# Designing a nanobody for an NlpC/P60 family protein: residue by residue

The target is an NlpC/P60 family protein from Bacteria, and the binder is a nanobody; residues are numbered sequentially along each chain shown.

Target sequence: MQAVEGAKVDYKDDFSNVRPGDLLFFGEKKISHVAISLGGKDYIHQSGDVHINSFDPNTQNYNEKNHKKLKAVRRFF

Starting nanobody, the first reference: QVQLQESGGGLVQAGGSLRLSCAASERDFDIIISGWFRQGPGKEREFAAAITSSGDLTYYADSVKGRFTISRDNDKNTVYLQMNSLKPDDTAVYYCAAGRRGYFTRISGPGDYAYWGQGTQVTVSS

The complexes are modelled, and every statement about binding is a computed prediction, not a measurement.

## R101->S

Problem: Binder R101, in CDR3, packs against target D42 and forms a salt bridge with it. What happens if a short, uncharged serine takes its place?

Solution: The swap is predicted to be tolerated, with binding about level, and the reference stays. S101 still hydrogen-bonds to D42, which probably makes up for much of the lost charge pairing. Elsewhere, binder R106 loses its salt bridge with target D49.

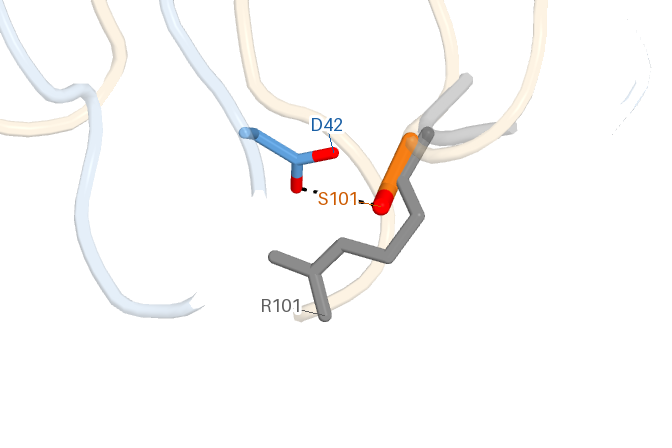
Close-up of R101->S beside target D42, with the old side chain in gray, the new one in orange and the target in blue. Only one of the repeated predictions is pictured each time, with dashes for its possible hydrogen bonds; the text follows the consensus of the predictions, so the two can differ.

## L57->I + Y59->N

Problem: Two CDR2 residues change together. Binder L57 packs on target I36, and binder Y59 lies against target I44 and V50. Can isoleucine and asparagine replace them?

Solution: The modelled interaction is essentially unchanged, so the reference stays. I57 touches I44 as well as I36, while N59 makes only marginal contact with V50. The greasy contact gained at 57 may offset the one lost at 59, but the pair cannot be separated.

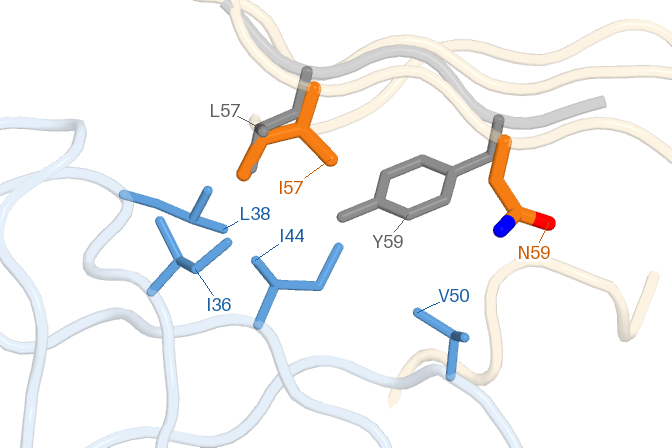
Close-up of L57->I + Y59->N with target residues I36, L38, I44 and V50.

## Y59->W + Y103->G

Problem: Binder Y59 again becomes something new, this time a larger aromatic. In CDR3, binder Y103, which packs on target Q60 and hydrogen-bonds to N61 through its backbone, becomes glycine. How does the variant fare?

Solution: It is predicted to bind far more weakly, and the reference stays. W59 still covers I44 and V50, but G103 has almost no contact with Q60. Losing a whole side chain there is a likely cost, though this variant cannot say which swap does the harm.

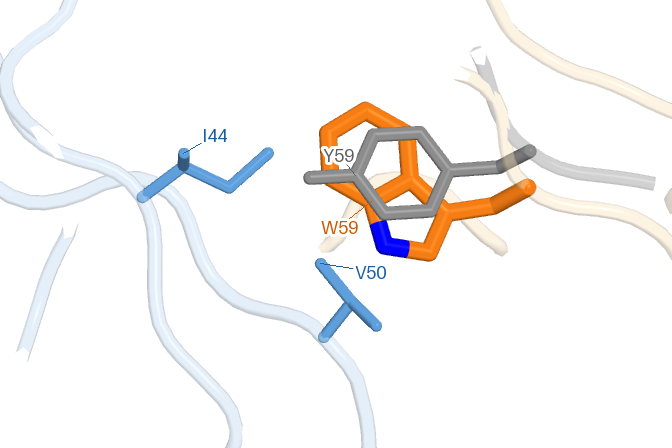
Close-up of Y59->W, from the variant that also carries Y103->G, with target residues I44 and V50.

## Y59->V

Problem: Now binder Y59 changes alone, from a tyrosine resting on target I44 and V50 to a small, greasy valine. Is hydrophobic character enough?

Solution: The swap is expected to reduce affinity, and the reference stays. V59 reaches V50 but no longer I44. Binder R106 and I107 pick up contacts with target H51 and I44, without rescuing the design. Valine is probably too small to cover the patch.

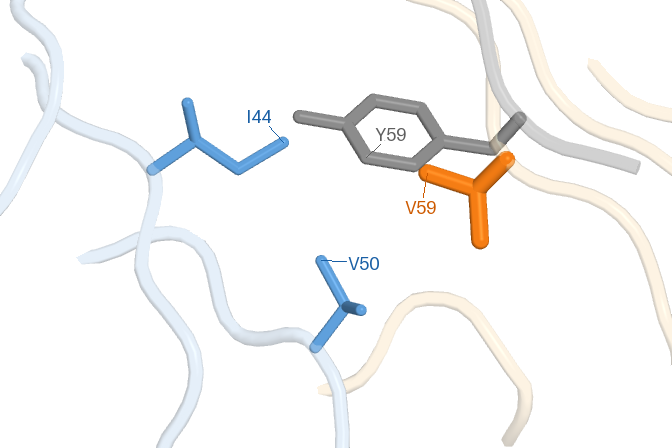
Close-up of Y59->V with target residues I44 and V50.

## R101->Q + Y103->G

Problem: Both swaps fall in CDR3. Binder R101 holds target D42 by packing and a salt bridge; binder Y103 packs on target Q60, with a backbone hydrogen bond to N61. Do glutamine and glycine serve as well?

Solution: The variant is expected to be a weaker binder, and the reference stays. Q101 keeps both packing and a hydrogen bond to D42, whereas G103 nearly loses Q60. The missing side chain at 103 is the likelier problem, but the two swaps were not tested apart.

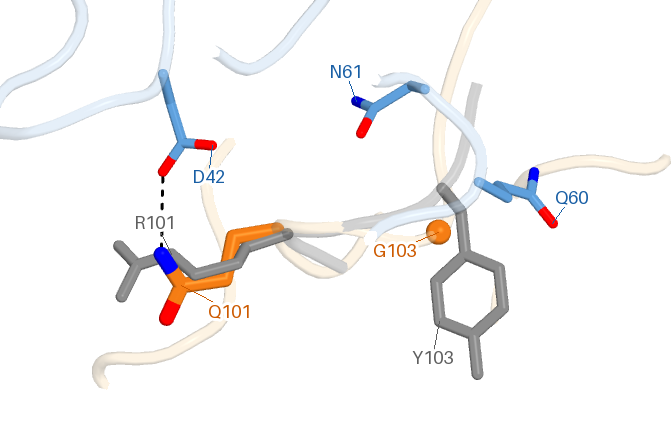
Close-up of R101->Q + Y103->G with target residues D42, Q60 and N61.

## R101->P

Problem: Binder R101 pairs its positive charge with target D42. What if the replacement is proline, which has neither charge nor a polar side chain?

Solution: The swap is predicted to be damaging, and the reference stays. P101 only grazes D42. New contacts from neighbouring CDR3 residues, including a hydrogen bond from binder S108 to target D49, do not compensate. An acidic partner such as D42 probably needs a polar or charged group facing it.

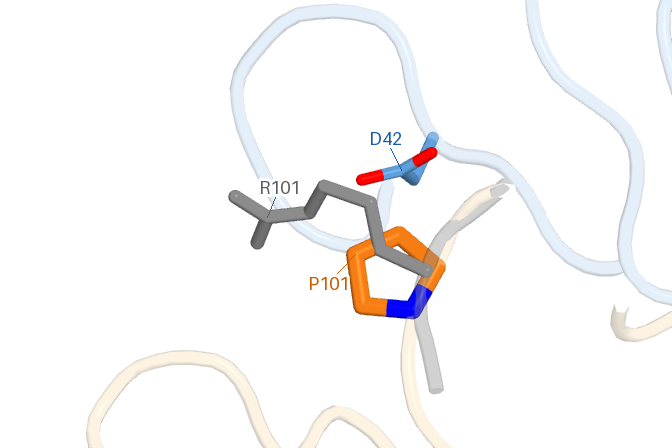
Close-up of R101->P beside target D42.

## Y103->T

Problem: Binder Y103 packs on target Q60 and makes a backbone hydrogen bond to N61. Would threonine, much smaller but still polar, do the job?

Solution: The modelled interaction gets stronger, so T103 is carried forward into a new reference. T103 still packs on Q60, although its backbone hydrogen bond to N61 is gone, and binder R106 now touches target H51. A compact side chain with a hydroxyl probably suits polar Q60.

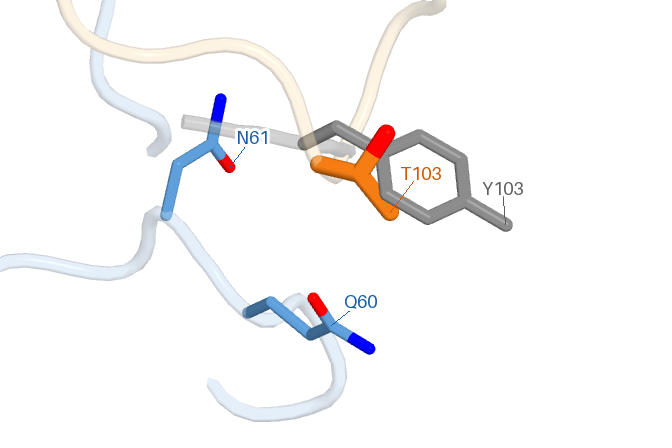
Close-up of Y103->T with target residues Q60 and N61.

## F29->S + F104->I

Problem: In the T103 reference, binder F29 in CDR1 has no steady target contact. Binder F104 in CDR3 packs on target I52 and hydrogen-bonds to N61 through its backbone. What do serine and isoleucine do here?

Solution: The pair is predicted to be advantageous, and both swaps join T103 in the new reference. I104 keeps both of its predecessor's contacts, and binder I107 gains I52, while binder I32 lets go of L38. Isoleucine is a natural hydrophobic match for I52, but S29 may contribute too; the gain cannot be divided.

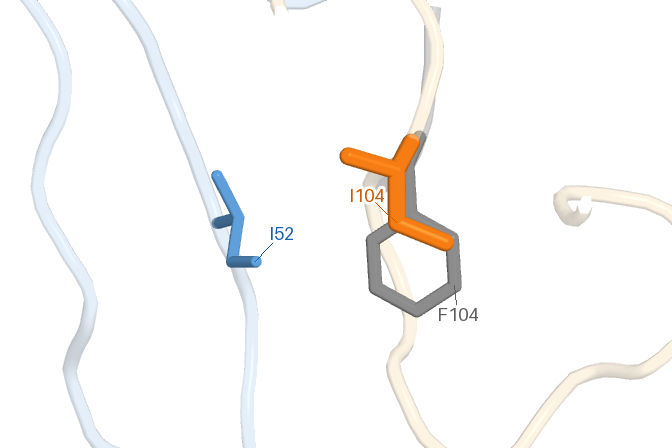
Close-up of F104->I beside target I52.

## G102->L

Problem: Binder G102, in CDR3, has no side chain and forms backbone hydrogen bonds with target Q60 and N61. Can the position accept a bulky leucine?

Solution: The swap is predicted to be severely damaging, and the reference stays. L102 packs on target T59 and keeps the Q60 hydrogen bond but loses the one to N61, which binder R101 picks up through its own backbone. The added bulk is the probable cause, since the position is otherwise occupied by a bare glycine.

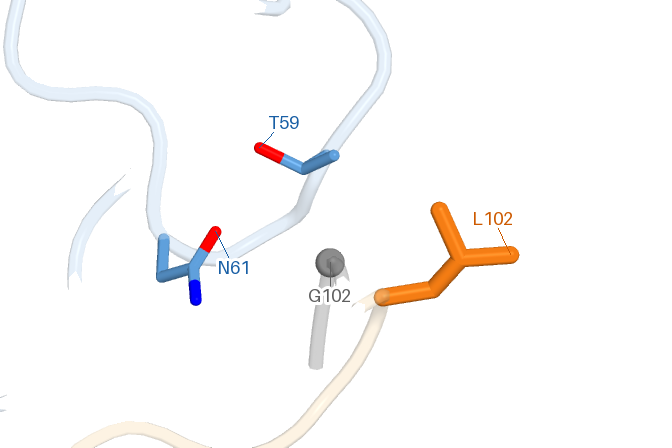
Close-up of G102->L with target residues T59 and N61.

## D56->L + L57->S

Problem: In CDR2, binder D56 has no steady target contact, while its neighbour L57 packs on target I36. What if the greasy side chain moves, in effect, one position along?

Solution: The variant is expected to bind about as tightly as the reference, which stays. L56 and binder S54 both find target P20, while S57 hardly meets I36. One hydrophobic contact may simply be traded for another.

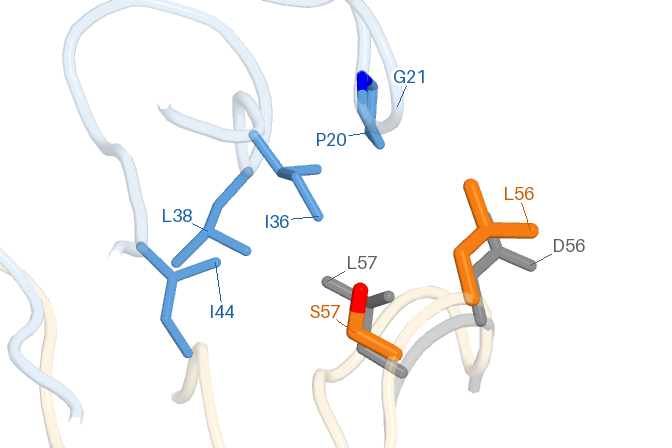
Close-up of D56->L + L57->S with target residues P20, G21, I36, L38 and I44.

## Y59->W

Problem: Tryptophan returns at binder position 59, now alone. The tyrosine there packs on target I44 and V50. Does a larger aromatic ring help?

Solution: The swap is predicted to weaken binding, and the reference stays. W59 touches the same two residues, so the contacts do not explain the loss. The extra size may fit less comfortably, but that is only a guess.

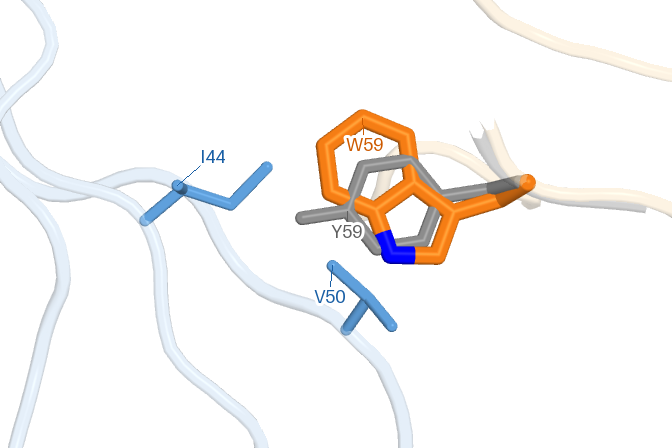
Close-up of Y59->W with target residues I44 and V50.

## D56->L + P110->A

Problem: Neither binder D56 in CDR2 nor binder P110 in CDR3 has a steady target contact. Does changing both to small or greasy residues matter?

Solution: Predicted affinity barely moves, and the reference stays. L56 and binder S54 again reach target P20, while A110 remains out of contact. The added greasy touch seems to be worth little, though an opposing effect from A110 cannot be excluded.

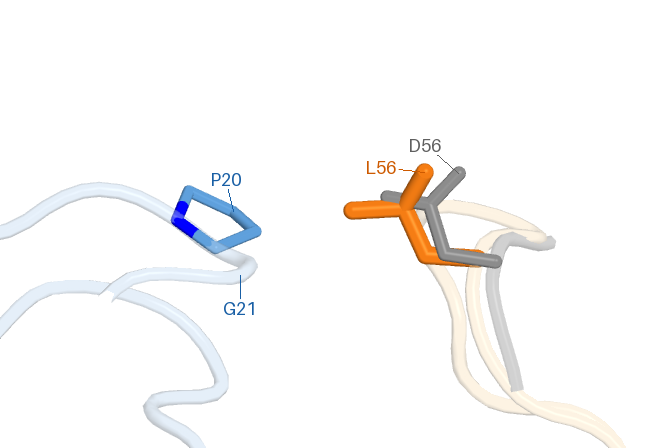
Close-up of D56->L with target residues P20 and G21.

## I33->H + Y59->I

Problem: Binder I33, in CDR1, packs on target I52; binder Y59, in CDR2, covers target I44 and V50. What if the first becomes polar and the second loses its ring?

Solution: The variant is expected to be a far weaker binder, and the reference stays. H33 still meets I52, but I59 keeps only V50, even as binder I107 gains I44. A polar ring against isoleucine and reduced coverage at 59 are both plausible costs, and they cannot be told apart here.

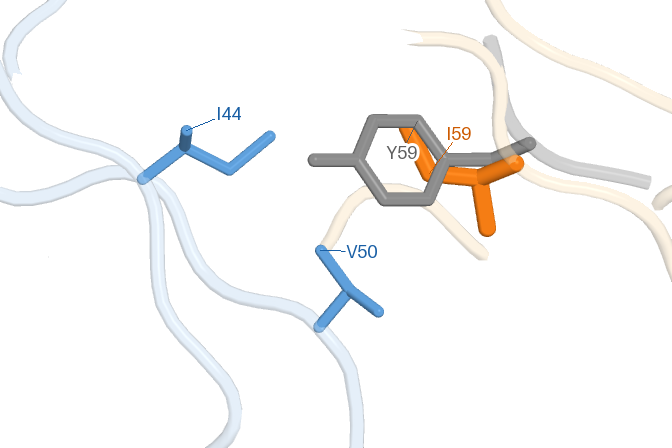
Close-up of Y59->I with target residues I44 and V50.

## L57->W + G102->S

Problem: Binder L57 packs on target I36, and binder G102 forms backbone hydrogen bonds with target Q60 and N61. Can the first grow large while the second gains a small side chain?

Solution: The modelled interaction gets much weaker, and the reference stays. W57 leaves I36 for I44 and V50, and binder Y59 loses I44. S102 touches T59 and keeps only the Q60 hydrogen bond. Bulky tryptophan probably crowds its neighbour, but the share owed to S102 is unknown.

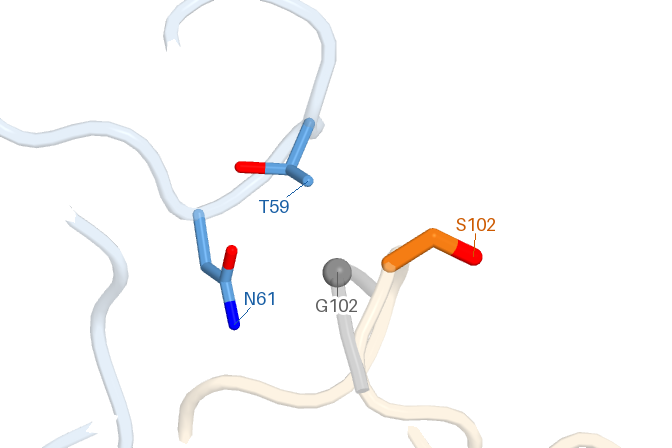
Close-up of G102->S with target residues T59 and N61.

## G102->K + T103->Q

Problem: Binder G102 is hydrogen-bonded through its backbone to target Q60 and N61, and binder T103 packs on Q60. Would longer, polar side chains improve on them?

Solution: The variant is predicted to bind more weakly, and the reference stays. K102 keeps both backbone hydrogen bonds and adds contact with T59, yet Q103 only skims Q60 and N61. Greater length at either position may be unwelcome.

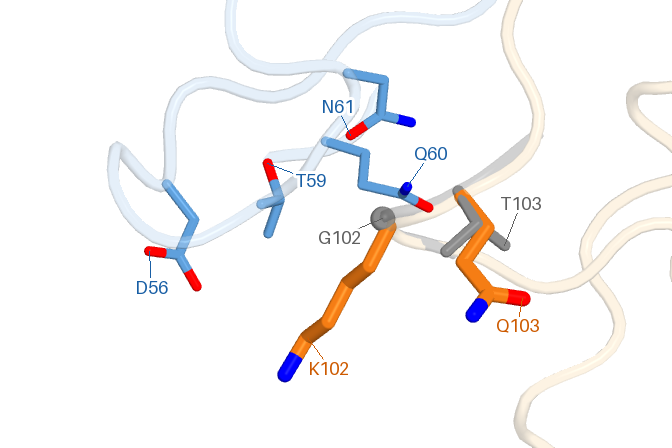
Close-up of G102->K + T103->Q with target residues D56, T59, Q60 and N61.

## R106->K

Problem: In the reference, binder R106 in CDR3 packs on target H51. Does lysine, which keeps the positive charge, behave differently?

Solution: The swap is predicted to be tolerated, with no real change, and the reference stays. K106 turns to target D49 instead, packing on it and forming a salt bridge. Keeping the charge probably keeps the position serviceable.

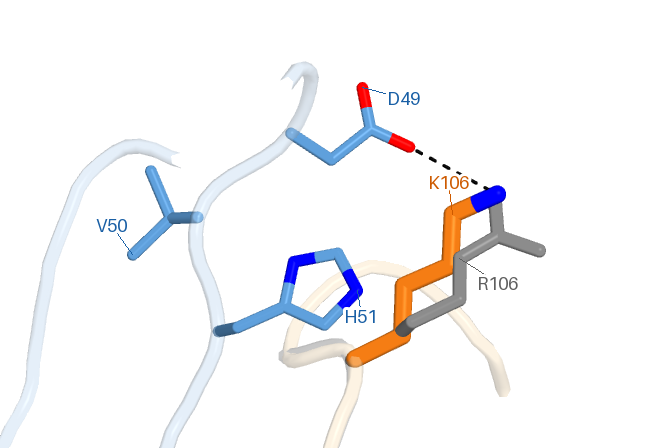
Close-up of R106->K with target residues D49, V50 and H51.

## I107->Q + S108->A

Problem: Binder I107 packs on target V50 and I52 and shares a backbone hydrogen bond with V50. Its neighbour S108 has only a marginal contact with D49. What if 107 turns polar and 108 loses its hydroxyl?

Solution: Predicted binding stays about level, and so does the reference. Q107 retains V50 and the backbone hydrogen bond but drops I52, and A108 touches nothing steadily. The surviving backbone bond, which does not depend on side-chain polarity, may cushion the change.

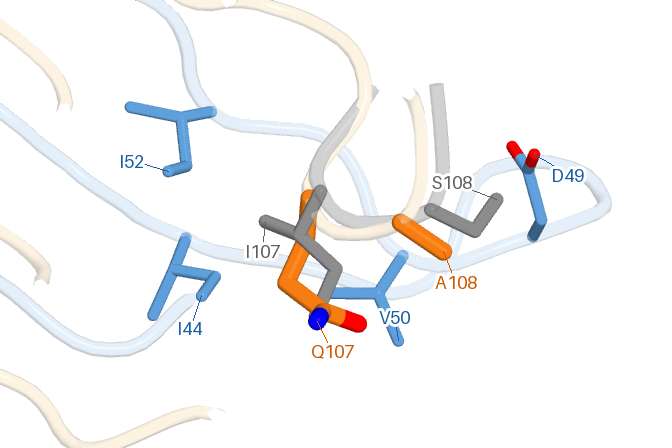
Close-up of I107->Q + S108->A with target residues I44, D49, V50 and I52.

## The best design

The overall best is the reference carrying F29->S, Y103->T and F104->I, expected to be a far stronger binder than the starting nanobody.

Final nanobody: QVQLQESGGGLVQAGGSLRLSCAASERDSDIIISGWFRQGPGKEREFAAAITSSGDLTYYADSVKGRFTISRDNDKNTVYLQMNSLKPDDTAVYYCAAGRRGTITRISGPGDYAYWGQGTQVTVSS

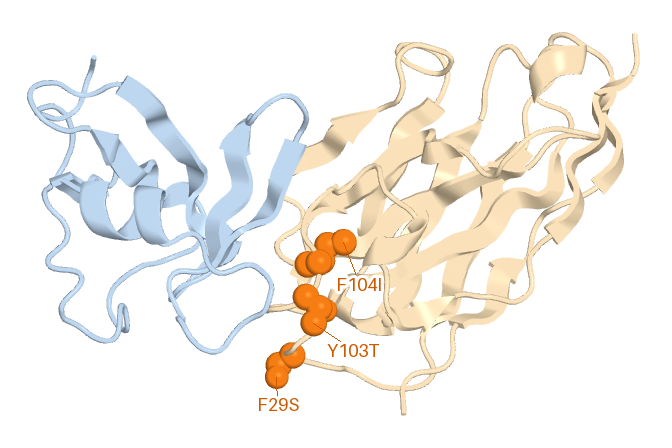
The whole final complex, target in pale blue and binder in pale orange, with side chains that differ from the start as orange spheres.

## What this target wants from a binder

The predictions favor a hydrophobic centre with polar contacts around it. Tyrosine at binder position 59 suits target I44 and V50: valine and tryptophan alone both weaken the prediction, although asparagine passes when paired with L57->I. Position 57 accepts isoleucine or serine in paired variants; tryptophan appears only in a poor pair.

In CDR3, keep glycine at 102, since every variant with a side chain there is predicted to be worse, though only leucine was tested alone. At 103, choose compact, polar threonine for target Q60; glycine and glutamine appear only in weaker pairs. Isoleucine at 104 suits I52, with its benefit still tied to S29.

Facing target D42, position 101 should carry a polar or charged side chain, not proline. A positive charge at 106 can serve H51 or D49. Avoid counting on extra contact with P20, which brings no predicted gain in either variant that has it.